The target is the sodium-type polar flagellar protein MotX from Gammaproteobacteria.

Target sequence: MCVDQDVELGLYYMENAAHQGLPAALEQLGRYYSRGTLVQQDKERAIPYLREAAAMGNLNARIQLAELLLRDYGSPLDYEDAYRWLYNSVTADQRTHNRIALLRQGLERRMPENIIARAKRRETFW

Starting minibinder: MPRLRRLTRAERAELERFLEAHADVLNDLAELRAESGSDDLEELEERPSIASLRQFARLFEAIQRR

The two are predicted to dock like this:
């Protein structure tokens, strides 16, 4: 009935789901804070939500995290992880594929070559 | 607020599927910050993002009662 109460309750449960490690809840809260949807905008507060979702494989969170980092939000200490996560992301959508490539290129411009090489190394694939 | 129990793996998967299926609507993409001057009943019915957030809350509560 009351929109404010519904929003408050929904956000409370979303926070709880995020606390329990649901990547989609983490990504949704990251979106809310990044864009100011239903909450006061706070891009720095979005970073830890997006970082956790990205680490768990959420593609939209990986993209959003990289976008924020390239706008100088968050910390340069996150560049290597953000790059690695994008490097290991797969999508069938060509527009998303191109967006990921551009984000990786942007991160490369801010990273030492040895760190870029480290981010690309992983498991025993040829 | 009441303490919320830990979700099982199956319950987390159920919630994850819901959130993934409703991600664009939950992000309020269809709403351009509808003017706050609308009466609450019309605003509530015209905001798919609020309806989806309410559905999420109901699902979460139903899971908690299991």

Every structure and outcome here is a prediction, with no binding measurements behind it.

Our first design puts aspartate in place of the binder's Glu16, alanine in place of Leu29 and valine in place of Phe56. On the target, Glu16 hydrogen-bonds to Ala24's backbone, Leu29 grazes Arg35, and Phe56 rests against Tyr13 and Met14. Predicted affinity decreases sharply. Aspartate keeps the bond and alanine makes no lasting contact, while valine hardly reaches Met14, making the lost ring a likely culprit.

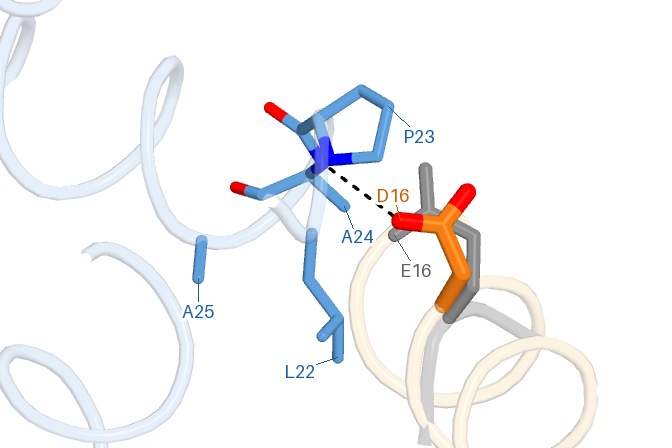
Aspartate in place of Glu16 near Ala24, with the old side chain gray, the new one orange and target residues blue. In every panel, a dashed line is a polar contact in that particular model; only those that persist from model to model count as bonds in the text.

Next come methionine in place of Leu4, which lies against the target's Tyr12, Tyr13 and Asn16, and glutamine in place of Leu7, whose backbone bonds to the target's Gln20. Predicted binding is weaker. Methionine keeps the same neighbors, and glutamine bonds to Gln20 without the backbone link, perhaps a poor exchange.

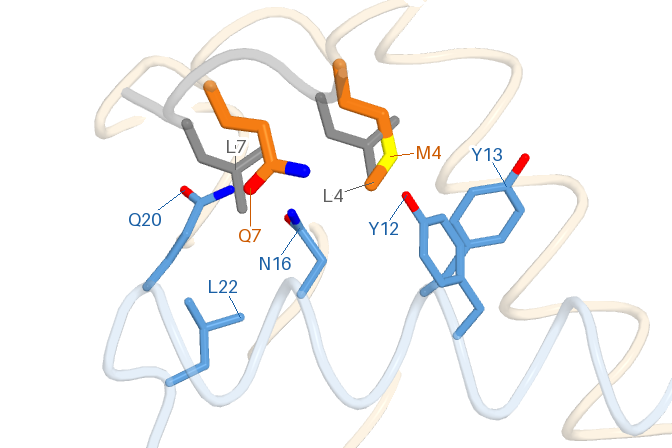
Methionine in place of Leu4 and glutamine in place of Leu7, with target Tyr12, Tyr13, Asn16 and Gln20.

Now take isoleucine in place of Leu4, glutamine in place of Asn27, which touches the target's Arg31, and alanine in place of Arg33, which has no regular partner. Predicted affinity is essentially unchanged. These conservative or noncontacting replacements keep the same partners.

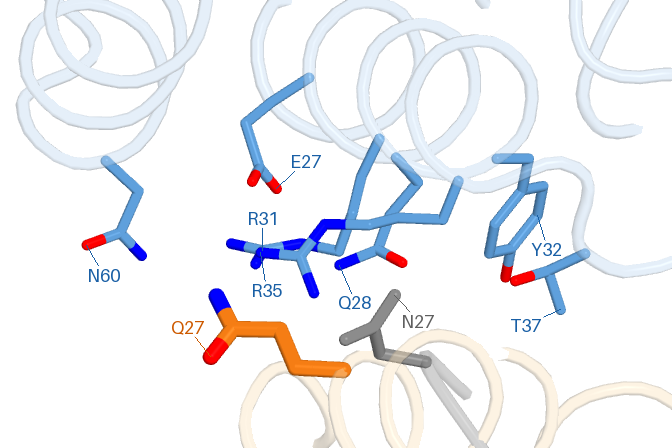
Glutamine in place of Asn27, near target Gln28 and Arg31.

We then try phenylalanine in place of Leu7, beside the target's Gln20, and tyrosine in place of Arg12, against the target's Leu22. The design is inferior by the score. Tyrosine adds a hydrogen bond to Gln20, but position 7 loses its backbone bond and most of its packing, which may outweigh that gain.

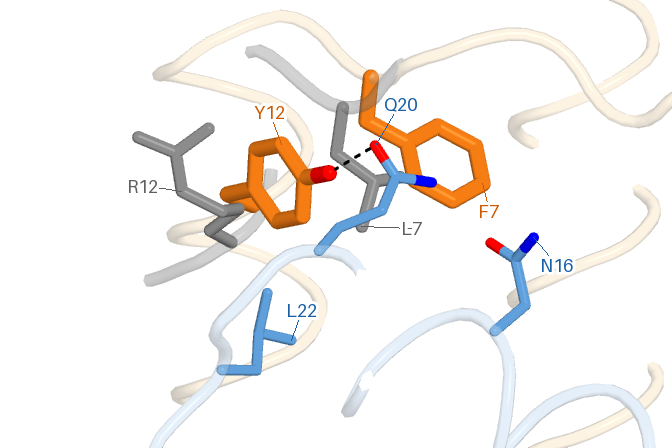
Tyrosine in place of Arg12 and phenylalanine in place of Leu7, with target Gln20 and Leu22.

Consider tryptophan in place of Asn27, by the target's Arg31, with leucine in place of Phe60, which covers the target's Tyr13 and Asn16. This design is less likely to bind, by the model. Tryptophan also reaches the target's Gln64, while leucine keeps only Tyr13. Either added bulk or the missing ring could be responsible.

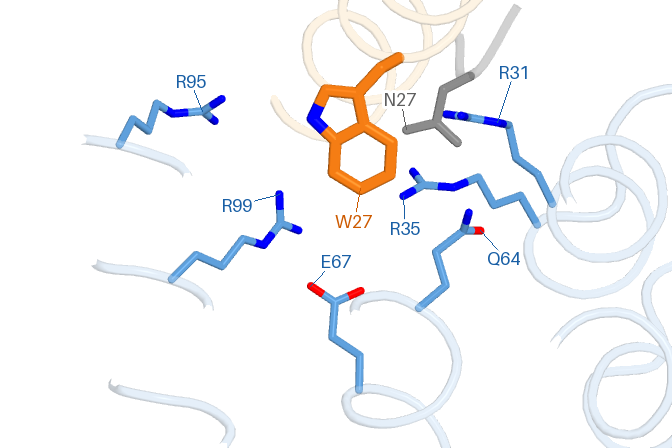
Tryptophan in place of Asn27 near target Arg31 and Gln64, with the old binder overlaid on the new pose.

The next design has valine in place of Leu4, at the target's Tyr12, Tyr13 and Asn16, and glutamine in place of Arg12, at the target's Leu22. Predicted affinity increases, making this the running best. Both keep their partners, and the binder's Pro2 gains the target's Leu9. Smaller side chains may let the opening loop settle closer.

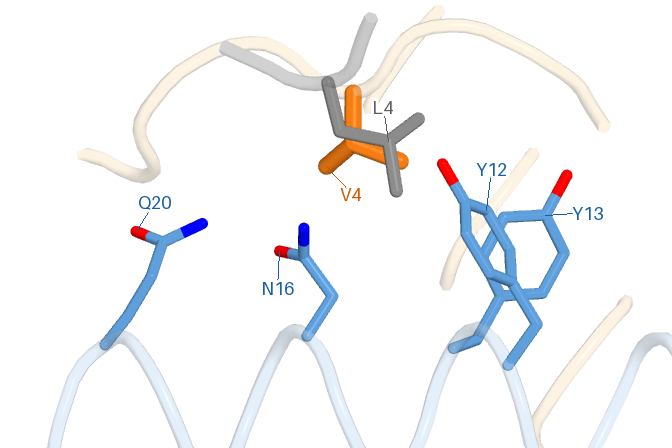
Valine in place of Leu4, with target Tyr12, Tyr13 and Asn16.

Building on that, we put glycine in place of Arg6, phenylalanine in place of Glu16 and asparagine in place of Leu19. The old residues respectively graze the target's Gln20, bond to Ala24, and nestle among Met14, Ala24 and Ala25. Predicted binding is far weaker. No reliable bound arrangement emerges, though a polar amide plausibly suits that greasy patch poorly.

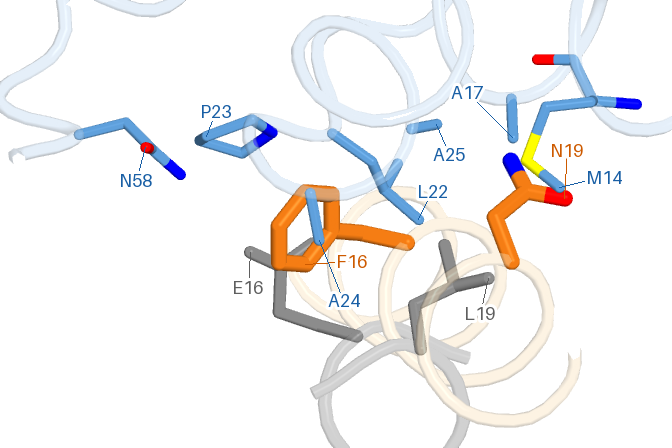
Asparagine in place of Leu19 and phenylalanine in place of Glu16, overlaid on the earlier pose near target Met14, Ala24 and Ala25.

Now we have valine in place of Glu16, tyrosine in place of Ile50 and methionine in place of Leu53. On the target, Glu16 bonds to Ala24, Ile50 meets Val3, Val7 and Leu38, and Leu53 meets Val7, Gly10 and Leu11. By the score, the design is greatly inferior. Methionine reaches more residues, but the Ala24 bond disappears and the binder's Leu19 leaves Met14. Extra bulk may displace the helices.

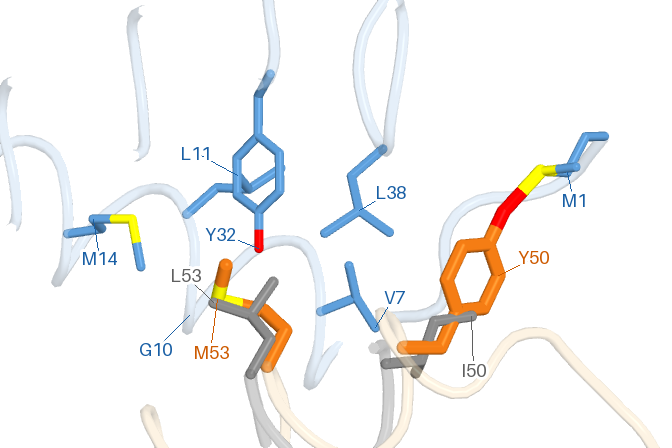
Methionine in place of Leu53 and tyrosine in place of Ile50, with target Val7, Leu11 and Leu38.

Here we combine phenylalanine in place of Leu7, tyrosine in place of Gln12 and aspartate in place of Ser49, at sites touching the target's Gln20, Leu22 and, lightly, Leu38. Predicted affinity decreases. Aspartate meets the target's Thr37 and tyrosine bonds to Gln20, but position 7 again loses its backbone bond, a possible common cause.

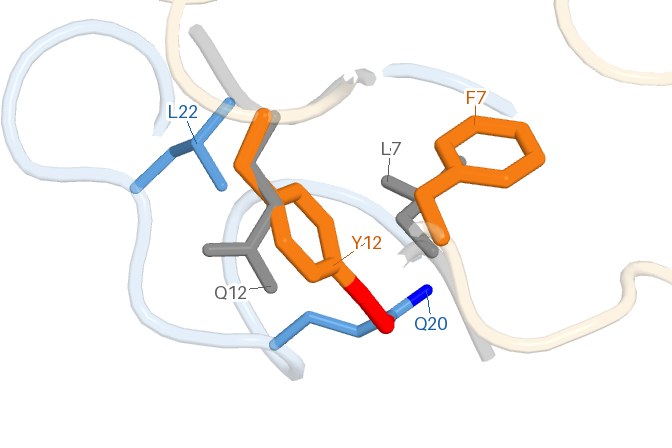
Tyrosine in place of Gln12 and phenylalanine in place of Leu7, with target Gln20 and Leu22.

What about tyrosine in place of Leu19 and valine in place of Phe56, which both touch the target's Met14? The design is much less likely to bind, by the model. Tyrosine keeps leucine's partners, whereas valine holds nothing steadily, again suggesting it is too short.

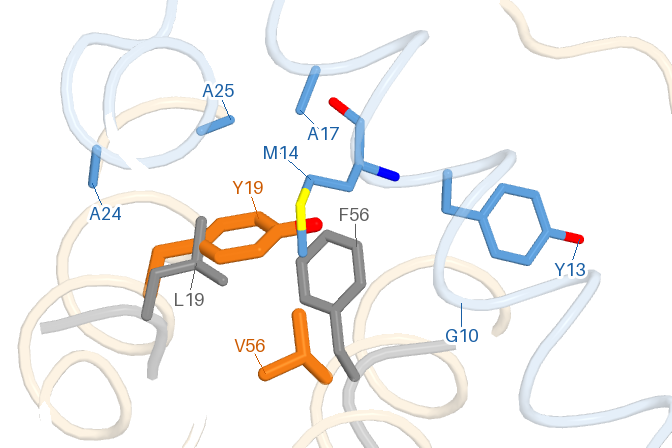
Tyrosine in place of Leu19 and valine in place of Phe56, with target Tyr13, Met14 and Ala24.

Another design has asparagine in place of Leu53, against the target's Val7, Gly10 and Leu11, and methionine in place of Phe56, against Tyr13 and Met14. Predicted binding holds about level, so the running best stays. Asparagine bonds to the backbone of Val7 and Leu11, and methionine keeps both of phenylalanine's partners. Reach may matter more than aromaticity.

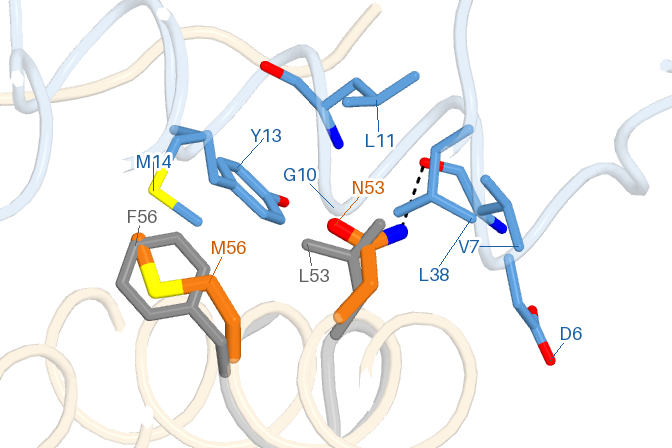
Asparagine in place of Leu53 and methionine in place of Phe56, with target Val7, Leu11, Tyr13 and Met14.

We next put leucine in place of Val4, aspartate in place of Glu16 and leucine in place of Asp28. These sites meet the target's Tyr12 patch, Ala24 and, faintly, Arg35. The two designs are comparable by the score. Position 4 keeps its partners, position 28 loses touch, and aspartate preserves the Ala24 bond, so it probably contributed little to the first design's decline.

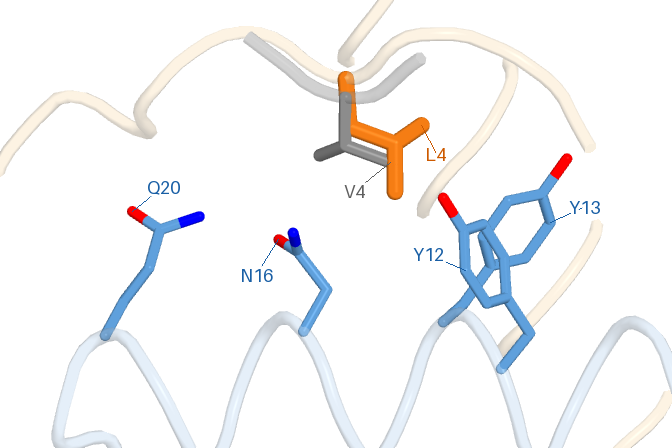
Leucine in place of Val4, with target Tyr12, Tyr13 and Asn16.

Then come aspartate in place of Leu26, valine in place of Ile50 and leucine in place of Phe56. The originals contact the target at Gln28, around Val7, and at Tyr13 and Met14. Predicted affinity decreases steeply. Aspartate forms a salt bridge with the target's Arg31, but valine loses Val3 and leucine loses Tyr13. New charge pairing apparently cannot replace that packing.

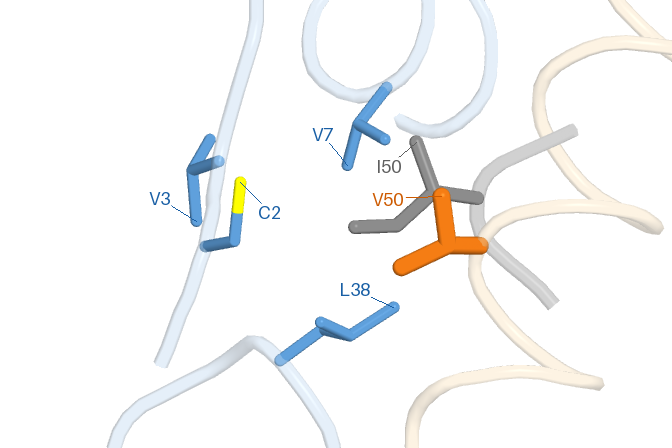
Valine in place of Ile50, with target Val3, Val7 and Leu38.

Try valine in place of Met1, which spans the target's Glu8, Leu9 and Tyr12, and alanine in place of Arg6, which brushes Gln20. Binding is predicted to be weaker. Alanine still brushes Gln20, but valine retains only Tyr12, so methionine's length probably helps.

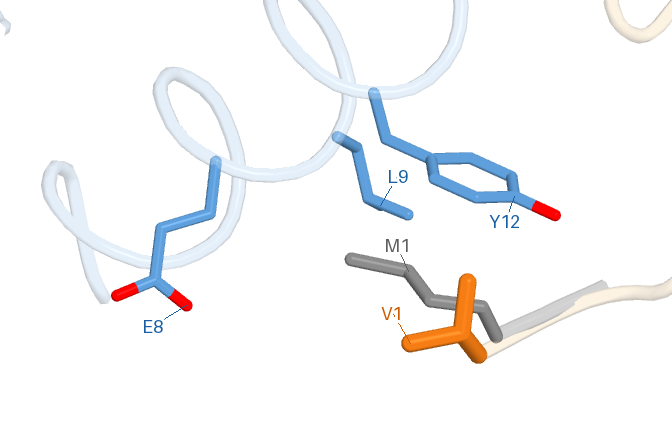
Valine in place of Met1, with target Glu8, Leu9 and Tyr12.

Now take phenylalanine in place of Ser52, glutamate in place of Leu53 and alanine in place of Glu61. Ser52 has no steady partner, Leu53 meets the target's Val7, Gly10 and Leu11, and Glu61 bonds to its Tyr13. Predicted binding is stronger, and this becomes the running best. Glutamate bonds to the target's Tyr32 and Leu11 backbone, phenylalanine grazes Met14 and Tyr32, and alanine gives up the Tyr13 bond. No single replacement can claim the gain.

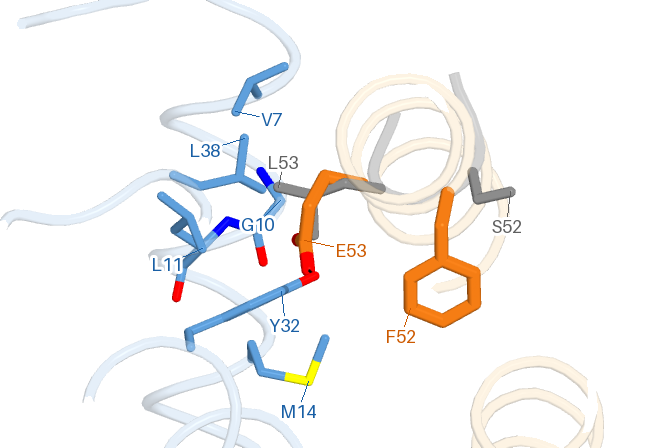
Glutamate in place of Leu53 and phenylalanine in place of Ser52, with target Leu11, Met14 and Tyr32.

From there we put valine in place of Leu19, at the target's Met14, Ala24 and Ala25, and leucine in place of Glu53, bonded to Leu11 and Tyr32. Predicted affinity hardly moves, and the running best stands. Valine loses only Ala25, and leucine trades hydrogen bonds for packing, suggesting those bonds are not essential.

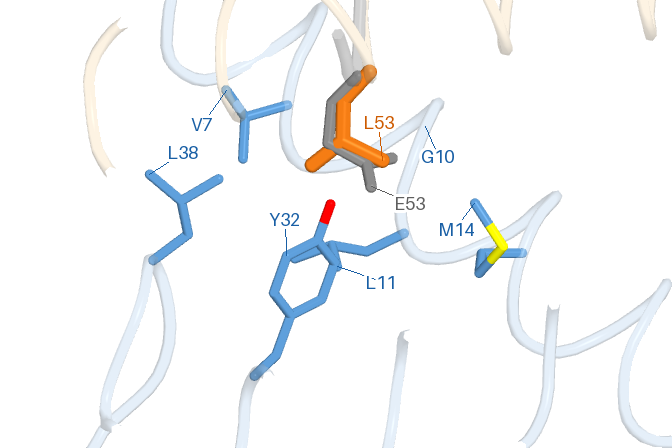
Leucine in place of Glu53, with target Val7, Leu11 and Tyr32.

Next is threonine in place of Met1, along the target's Glu8, Leu9 and Tyr12, with aspartate in place of Phe60, against its Tyr13. By the model, binding is far less likely. The complex has no dependable arrangement, perhaps because small polar groups replace two hydrophobic contacts.

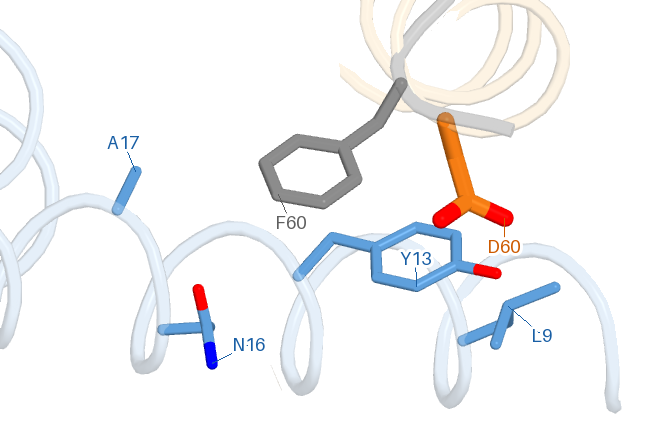
Aspartate in place of Phe60, overlaid on the earlier pose near target Tyr13 and Asn16.

We also try leucine in place of Pro2, which touches the target's Leu9 and bonds to Tyr12, and serine in place of Glu45, salt-bridged to its Arg35. The design is inferior by the score. Leucine keeps the bond, but the binder's Met1 leaves Leu9 and Tyr12, and serine merely grazes Thr37. A looser loop or the lost salt bridge could explain it.

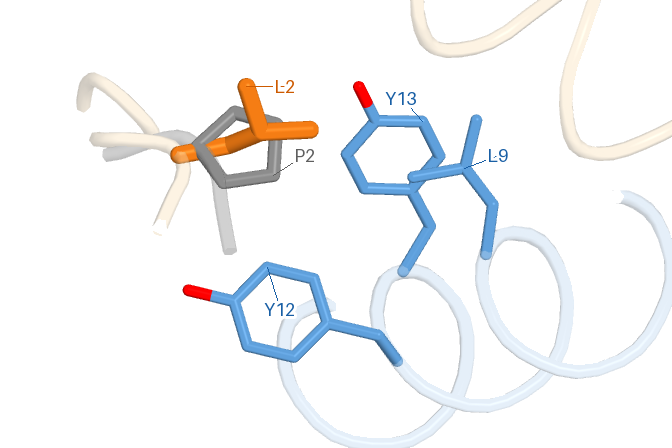
Leucine in place of Pro2, with target Leu9, Tyr12 and Tyr13.

The best design overall carries Val4, Gln12, Phe52, Glu53 and Ala61, and its predicted binding is far stronger than the starting binder's.

Final sequence: MPRVRRLTRAEQAELERFLEAHADVLNDLAELRAESGSDDLEELEERPSIAFERQFARLFAAIQRR

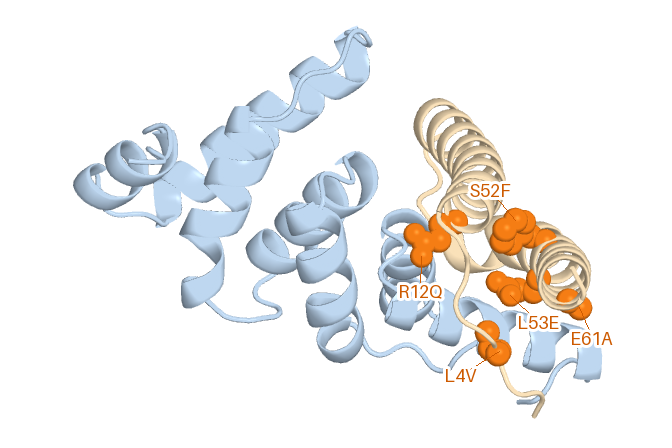
The final complex, with the target pale blue, the binder pale orange and changed side chains as orange spheres.

So what does MotX want? Since replacements came in groups, each preference is an inference. The predictions favor hydrophobic coverage around the target's Tyr13 and Met14, with phenylalanine or methionine at binder position 56, phenylalanine at 60, and leucine or valine at 19. Isoleucine at 50 suits the target's Val7 and Leu38, while 53 accepts leucine or a hydrogen-bonding side chain.

They also favor an opening loop with Met1, Pro2, a compact hydrophobe at 4 and Leu7, followed by glutamine at 12. An acidic residue at 16 should bond to the target's Ala24 backbone, and the binder's Glu45 should stay paired with Arg35. By these predictions, avoid short or branched aliphatic side chains at 56, polar ones at 19 and 60, hydrophobes at 16, and resizing 50.